# Designing a Minibinder against a DUF559 Domain-Containing Protein

The target is a DUF559 domain-containing protein from Slackia.

Target sequence: MRGREIATRALQFVADNSASPMETKLTMFLCLKRTMGGYGLPFPKLNFPIEPTSAARKAAHKQRYVLDLYWPKRKIDVEYDSDSYHASSEGIASDAQRRNALQLMGVTVITVTRGQLYNAASFDRTARIIAASIGVRLPKTSQRWISQNQMLRYVLLKNETKPSEKGIRHNATD

Starting binder, the first running best: MKKNLTPEEKKDYQEIFDENLKDVTEIYEKSLDEPSVAIFVFLFFHFDFLSEVAEFYGLDYDKEAIDEILEKLEEMMKKL

Predicted complex (target, then binder):
């Protein structure tokens, strides 16, 4: 299927430019129109660089940070965490330093884990928290939206859910 | 595979698809004036998703036009 080949090329290009394919899929889930099964949130600033204020520089240890999905009106940063476990003591300390610096600048960080993204009920709760945080009121859920959201989730997540296929399925070309 | 739709349901999905394709195409055209890797990747996935929706519901659409846009987006991303 030609569309899949082209999508694979786009994912590789995103990785080469330090953008995460999962960050892009997260953006689609949150920002596509509700008629297409998305949450209809306003489009964020993507990979937005921010420099610490003088007060935040002591906590930061870095001259700037890059915010994955940033809504500047209420200073909400949404980030995708590809791993639901914490790796090393240095990684945990660096994450804390980042959070402290961002907090001093008034930025709220909401982390979306892999488990939250891959579970529809968990993601729905997380998306509603994000909507509330950026000041967006979501319409009442309909059966049409549920069906379209399921289609969106299937299309965006199907390649991420076939890591160890032993038998042959419809998409053996991957 | 394809969902069994009543004629009324298929008409509804066709209208929703056509409206979304029009909107994303306008965003695509405006993006050419301010190139951005992030926006091009988002548009790429959006057009690709629209193709998947059309195939799933058996909708009428110009597949070649979407494929050409996808190829142009890939080409433009390589230039950035």
């Amino acid at each position: 299927m030609r569309g899949r080949e082209i999508a694979t090329r786009a994912l590789q290009f995103v990785a080469d430019n330090s953008a995460s394919p999962m960050e892009t899929k997260l953006t689609m889930f949150l920002c596509l129109k509700r008629t297409m099964g998305g949450y209809g949130l306003p489009f964020p600033k993507l990979n937005f660089p921010i420099e610490p204020t003088s007060a935040a520089r002591k906590a930061a240890h870095k001259q700037r940070y890059v915010l994955d999905l940033y809504w500047p009106k209420r200073k909400i940063d949404v980030e995708y965490d590809s791993d639901s476990y914490h790796a090393s003591s240095e990684g945990i300390a660096s994450d804390a330093q980042r959070r402290n610096a961002l907090q001093l600048m008034g930025v709220t960080v909401i982390t979306v884990t892999r488990g939250q993204l891959y579970n529809a009920a968990s993601f729905d709760r997380t998306a509603r928290i994000i909507a509330a945080s950026i000041g967006v009121r979501l319409p009442k859920t309909s059966q049409r939206w549920i069906s379209q959201n399921q289609m969106l989730r299937y299309v965006l997540l199907k390649n991420e859910t076939k890591p160890s296929e032993k038998g042959i399925r419809h998409n053996a070309t991957d | 595979m394809k969902k069994n739709l009543t004629p009324e349901e298929k008409k509804d999905y066709q209208e929703i698809f056509d409206e979304n394709l029009k909107d994303v195409t306008e965003i695509y055209e405006k993006s050419l004036d301010e190139p951005s890797v992030a926006i091009f990747v988002f548009l790429f996935f959006h057009f690709d998703f629209l193709s998947e929706v059309a195939e799933f519901y058996g909708l009428d659409y110009d597949k070649e036009a979407i494929d050409e846009i996808l190829e142009k987006l890939e080409e433009m991303m390589k230039k950035l």

Every structure and every verdict on binding below comes from computation; nothing here has been measured.

## Y57N

The first candidate changes one residue in helix 2 of the binder. In the starting design, Y57 hydrogen-bonds to target Q148 and rests against it. The substitution puts a short amide in place of the aromatic ring.

Under the Y57N variant, interaction with the target is predicted to be disfavoured, plainly so, and the starting design remains the running best. The model does not place N57 reliably, so its new contacts cannot be read. A likely reason is the loss of the ring's broad surface.

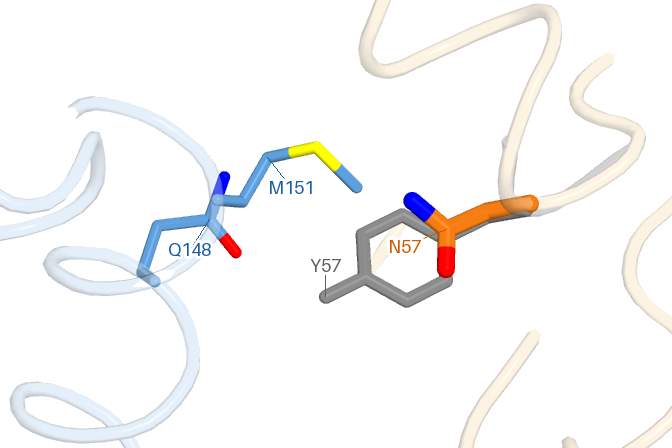
Close-up of Y57N, laid onto the earlier design's pose, with target residues Q148 and M151. Dashes in these pictures mark polar contacts in a single prediction; a bond that most other predictions lack is treated as absent in the text.

## N20G/D23N

Let's talk about N20G/D23N, a pair in helix 1. In the running best, N20 hydrogen-bonds to target T35 and lies against target M36, while D23 forms a salt bridge with target K33. G20 has no side chain, and N23 has no charge.

The pair hurts predicted binding to the target badly, and neither substitution is kept. Neither new residue is placed with confidence. The loss of a negative charge facing K33 probably contributes, but the two changes come together and their shares cannot be separated.

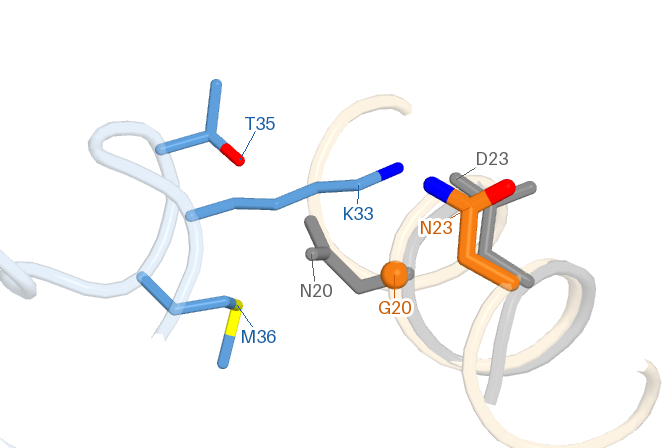
Close-up of N20G/D23N, laid onto the earlier design's pose, with target residues K33, T35 and M36.

## Y13Q

Y13 sits in helix 1 of the binder and only grazes target R144 and Q148. The substitution replaces its ring with a flexible amide side chain.

With Y13Q installed, the binder is predicted to prove far superior to the running best, so Y13Q is carried forward. Q13 now hydrogen-bonds to target Q148, a bond that binder Y57 gives up. Elsewhere, binder F45 gains contact with target P21, and V53 loses target M36. An amide plausibly suits polar Q148, though these contacts alone do not explain so large a gain.

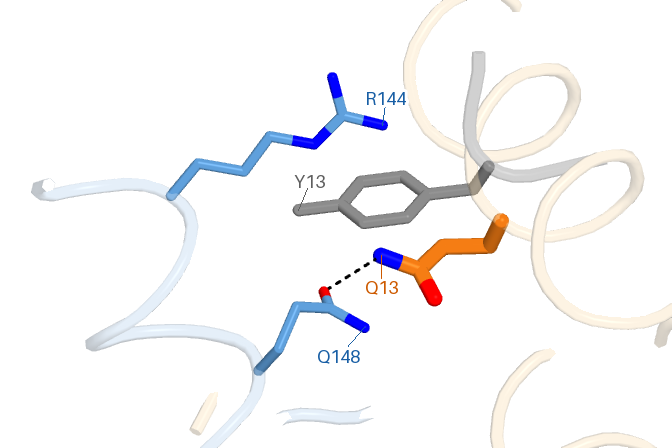
Close-up of Y13Q, with target residues R144 and Q148.

## D48E/E52F

This candidate makes two substitutions in helix 2. In the running best, D48 has no lasting contact with the target. E52 lies against target V155 and forms a salt bridge with target K158. D48E lengthens an acidic side chain; E52F trades an acid for an aromatic ring.

Here, D48E/E52F renders the binder much less sticky toward the target, by prediction, and the running best stands. E48 reaches target I6 and A10 and pairs with target R9, while F52 touches target G3, M151 and V155. The whole pose shifts. Losing the charge pair with K158 may outweigh these new contacts, but the pair cannot be untangled.

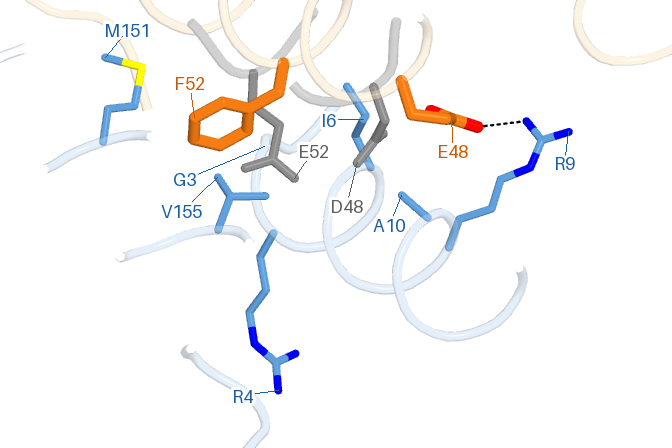
Close-up of D48E/E52F, with target residues G3, R4, I6, R9, A10, M151 and V155.

## Y57W/L80A

With Q13 in place, binder Y57 rests against target M151. L80, in the loop at the end of the chain, just grazes target F13. The candidate installs a larger aromatic at 57 and a much smaller residue at 80.

Under the Y57W/L80A variant, interaction with the target is predicted to be favoured, a plain gain, and both substitutions join the running best. W57 keeps the contact with M151, A80 has no lasting contact, and binder E74 gains a salt bridge with target R9. Tryptophan's larger surface may suit M151, but no candidate tests either change alone.

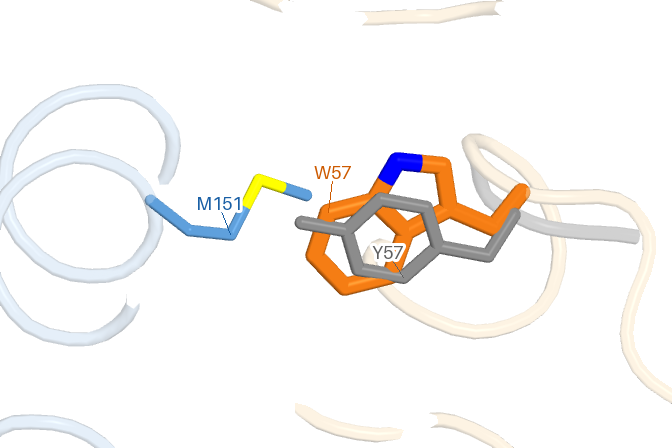
Close-up of Y57W, with target residue M151.

## L50I

Let's talk about L50I. In helix 2, L50 lies against target M36. The substitution keeps the size and greasiness but moves the branch closer to the backbone.

It hurts predicted binding to the target severely, so L50 stays. I50 hardly meets M36, and binder N20 loses its hydrogen bond to target T35. Binder V41 and F45 also lose contacts, with target T24 and K25, although E71 gains a salt bridge with target R2. The likely culprit is side-chain shape, since little else changes.

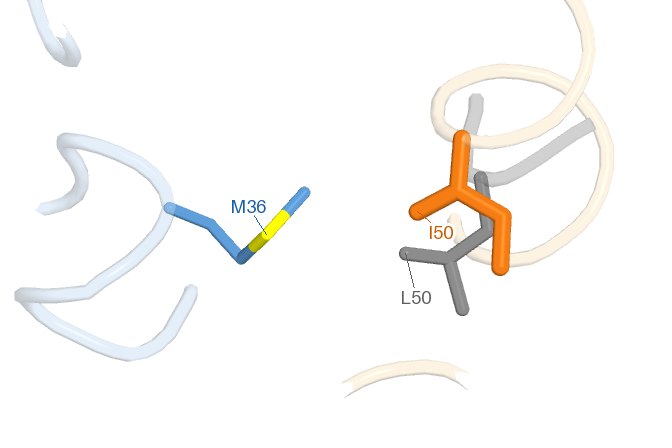
Close-up of L50I, with target residue M36.

## F44Y

F44, in helix 2, rests against target I6 and A10. The substitution adds a hydroxyl to the ring.

With F44Y installed, the binder is predicted to prove equivalent to the running best, and F44 is retained. Y44 keeps both contacts and adds a hydrogen bond to the backbone of target I6. That bond may simply offset the cost of burying a polar group.

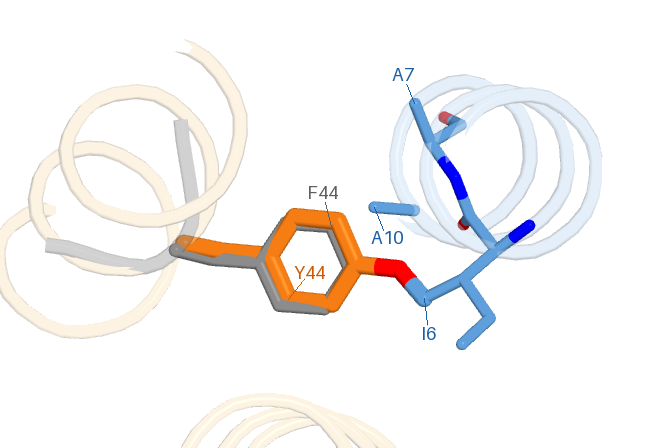
Close-up of F44Y, with target residues I6, A7 and A10.

## D23Y

In helix 1, D23 forms a salt bridge with target K33. The candidate replaces this acid with a large, uncharged aromatic.

Here, D23Y renders the binder far less sticky toward the target, by prediction, and D23 remains. Y23 still lies against K33 but cannot pair with its charge, which is the probable reason. Binder M77 also loses target F13.

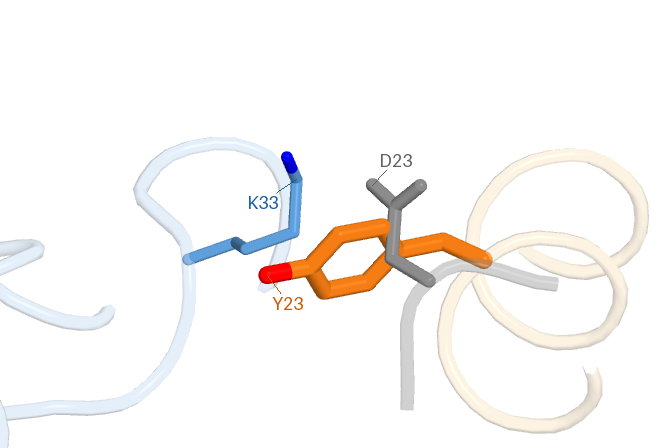
Close-up of D23Y, with target residue K33.

## F44L

This candidate returns to F44 and its neighbours, target I6 and A10. The substitution keeps the side chain greasy but removes the ring.

Under the F44L variant, interaction with the target is predicted to be strongly disfavoured, and F44 stays. L44 holds I6 but loses A10. Further away, binder D12 loses its salt bridge with target R144, I39 loses target F43, and F56 loses target Y154. As F44Y keeps the ring and costs nothing, the ring itself seems to matter.

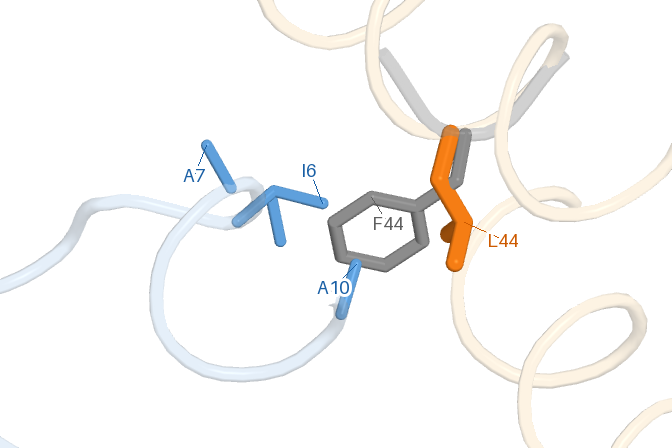
Close-up of F44L, with target residues I6, A7 and A10.

## F42W

Let's talk about F42W, also in helix 2. F42 touches target T27, M28 and F43. The substitution exchanges one aromatic for a bulkier one.

It hurts predicted binding to the target heavily, and the running best is unchanged. W42 keeps T27 and F43 but loses M28. The extra bulk probably fits poorly here.

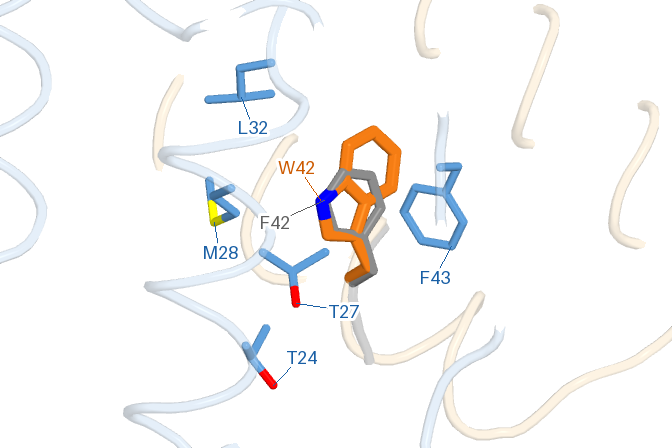
Close-up of F42W, with target residues T24, T27, M28, L32 and F43.

## I39V

I39, in helix 2, rests against target F43. Valine is the same kind of side chain, one carbon shorter.

With I39V installed, the binder is predicted to prove equivalent to the running best, which keeps I39. V39 loses F43 and merely brushes target L46. The contact with F43 therefore seems to contribute little.

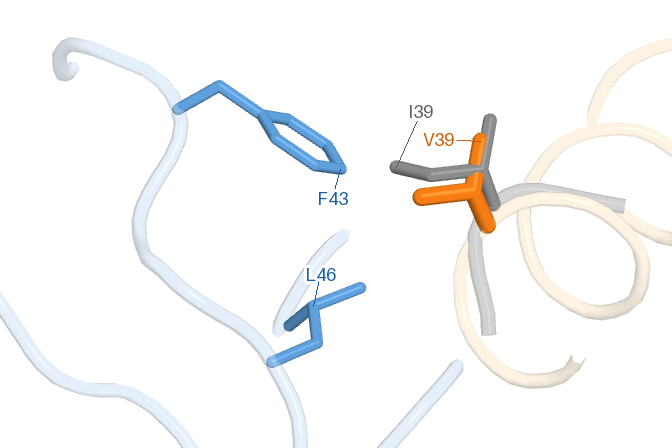
Close-up of I39V, with target residues F43 and L46.

## F56Q

F56, in helix 2, lies against target M151 and Y154. The substitution replaces its ring with a polar amide.

Here, F56Q renders the binder much less sticky toward the target, by prediction, and F56 is kept. Q56 still touches M151 but loses Y154. A polar chain is probably a poor substitute for a ring beside these residues.

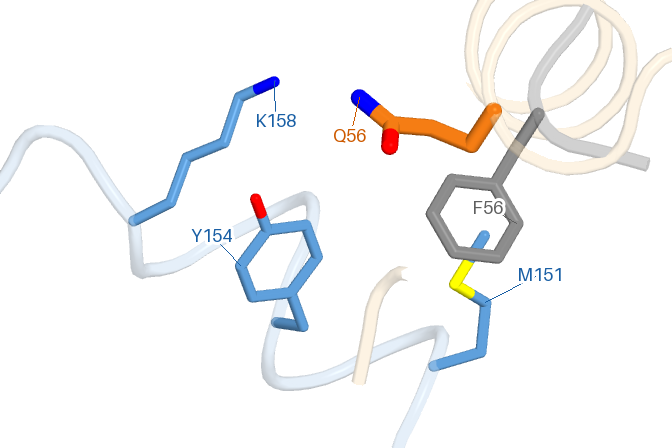
Close-up of F56Q, with target residues M151, Y154 and K158.

## V41R

V41, in helix 2, touches target F13, V14 and T24. The candidate swaps this small greasy residue for a long, positively charged one.

Under the V41R variant, interaction with the target is predicted to be favoured, a plain gain, and R41 is carried forward. R41 keeps V14 and T24, loses F13 and gains target A19. Its greater length may help it reach A19; the contacts show no partner for its charge.

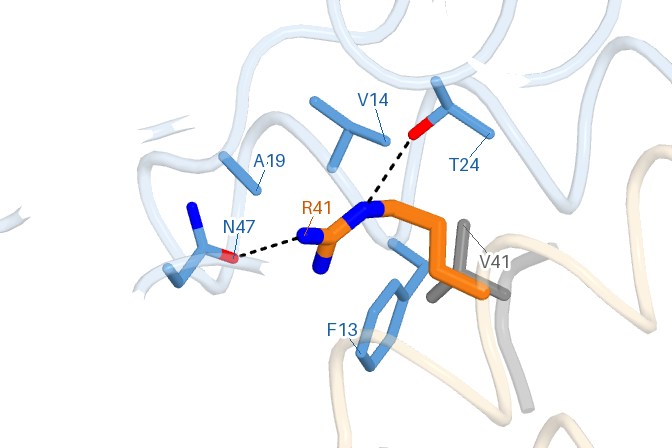
Close-up of V41R, with target residues F13, V14, A19, T24 and N47.

## F49M

Let's talk about F49M. In helix 2, F49 sits among target M28, L32, M36, L152 and V155. Methionine is also greasy, but flexible and without a ring.

It hurts predicted binding to the target, a plain loss, and F49 stays. M49 gains target L156 but loses L32, and the pose shifts. Binder N20 loses its hydrogen bond to target T35, and F42 loses target L32. The missing ring is a likely cause.

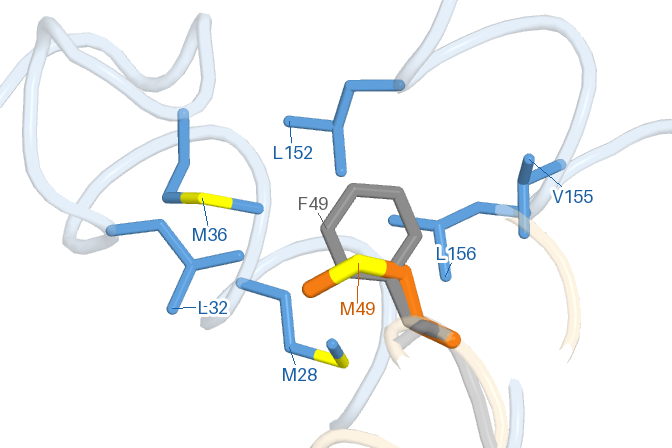
Close-up of F49M, with the old binder laid onto the new pose and target residues M28, L32, M36, L152, V155 and L156.

## E74D/K78A

Both substitutions lie in helix 3. E74 forms a salt bridge with target R9, and K78 only grazes target F13. D74 keeps the charge on a shorter side chain; A78 removes a charge.

With E74D/K78A installed, the binder is predicted to prove equivalent to the running best, which stands. Neither new residue keeps a lasting contact, and the pose shifts. The salt bridge with R9 may matter little, though K78A could be masking a cost.

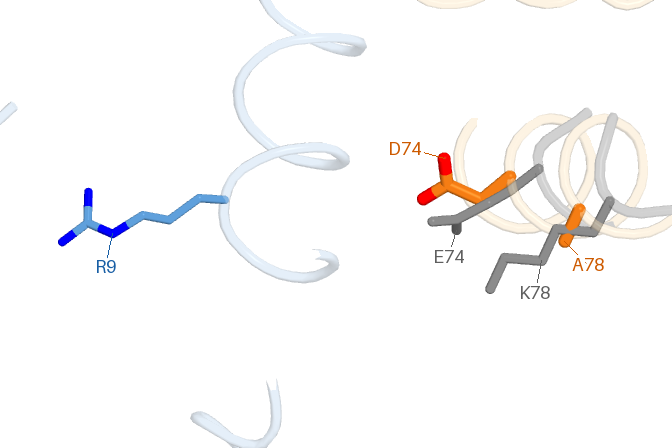
Close-up of E74D/K78A, with target residue R9.

## The final design

The overall best carries Y13Q, V41R, Y57W and L80A, and is predicted to bind far better than the starting design.

Final binder: MKKNLTPEEKKDQQEIFDENLKDVTEIYEKSLDEPSVAIFRFLFFHFDFLSEVAEFWGLDYDKEAIDEILEKLEEMMKKA

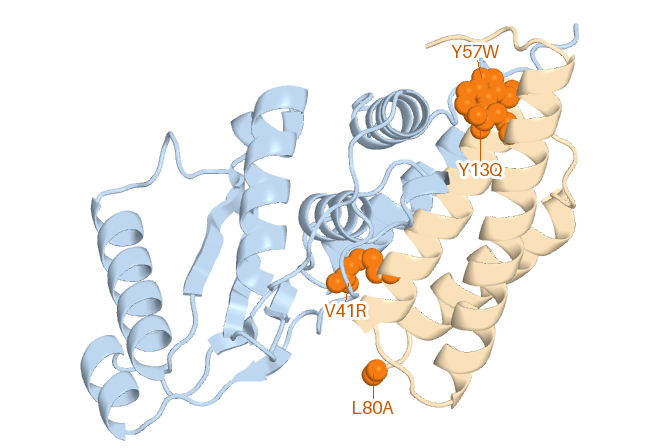
The whole final complex, target pale blue and binder pale orange, with side chains that differ from the start as orange spheres.

## What this target wants from a binder

The predictions favour a helix 2 rich in aromatic side chains. Phenylalanine does best of the residues tried at 42, 49 and 56, facing a greasy surface that includes target M28, L32, M151 and V155. Position 44 needs a ring but tolerates a hydroxyl. Position 50 favours leucine over isoleucine against M36, while 39 accepts either isoleucine or valine.

Charge and polarity matter at the edges. Position 23 favours an acid facing K33, and 13 favours glutamine near Q148. Position 41 favours arginine over valine. At 57, asparagine is best avoided; tryptophan looks promising, but was tried only alongside L80A. Keeping N20 and E52 seems prudent, though both were changed only in pairs. The acid at 74 looks less critical, with the same caveat.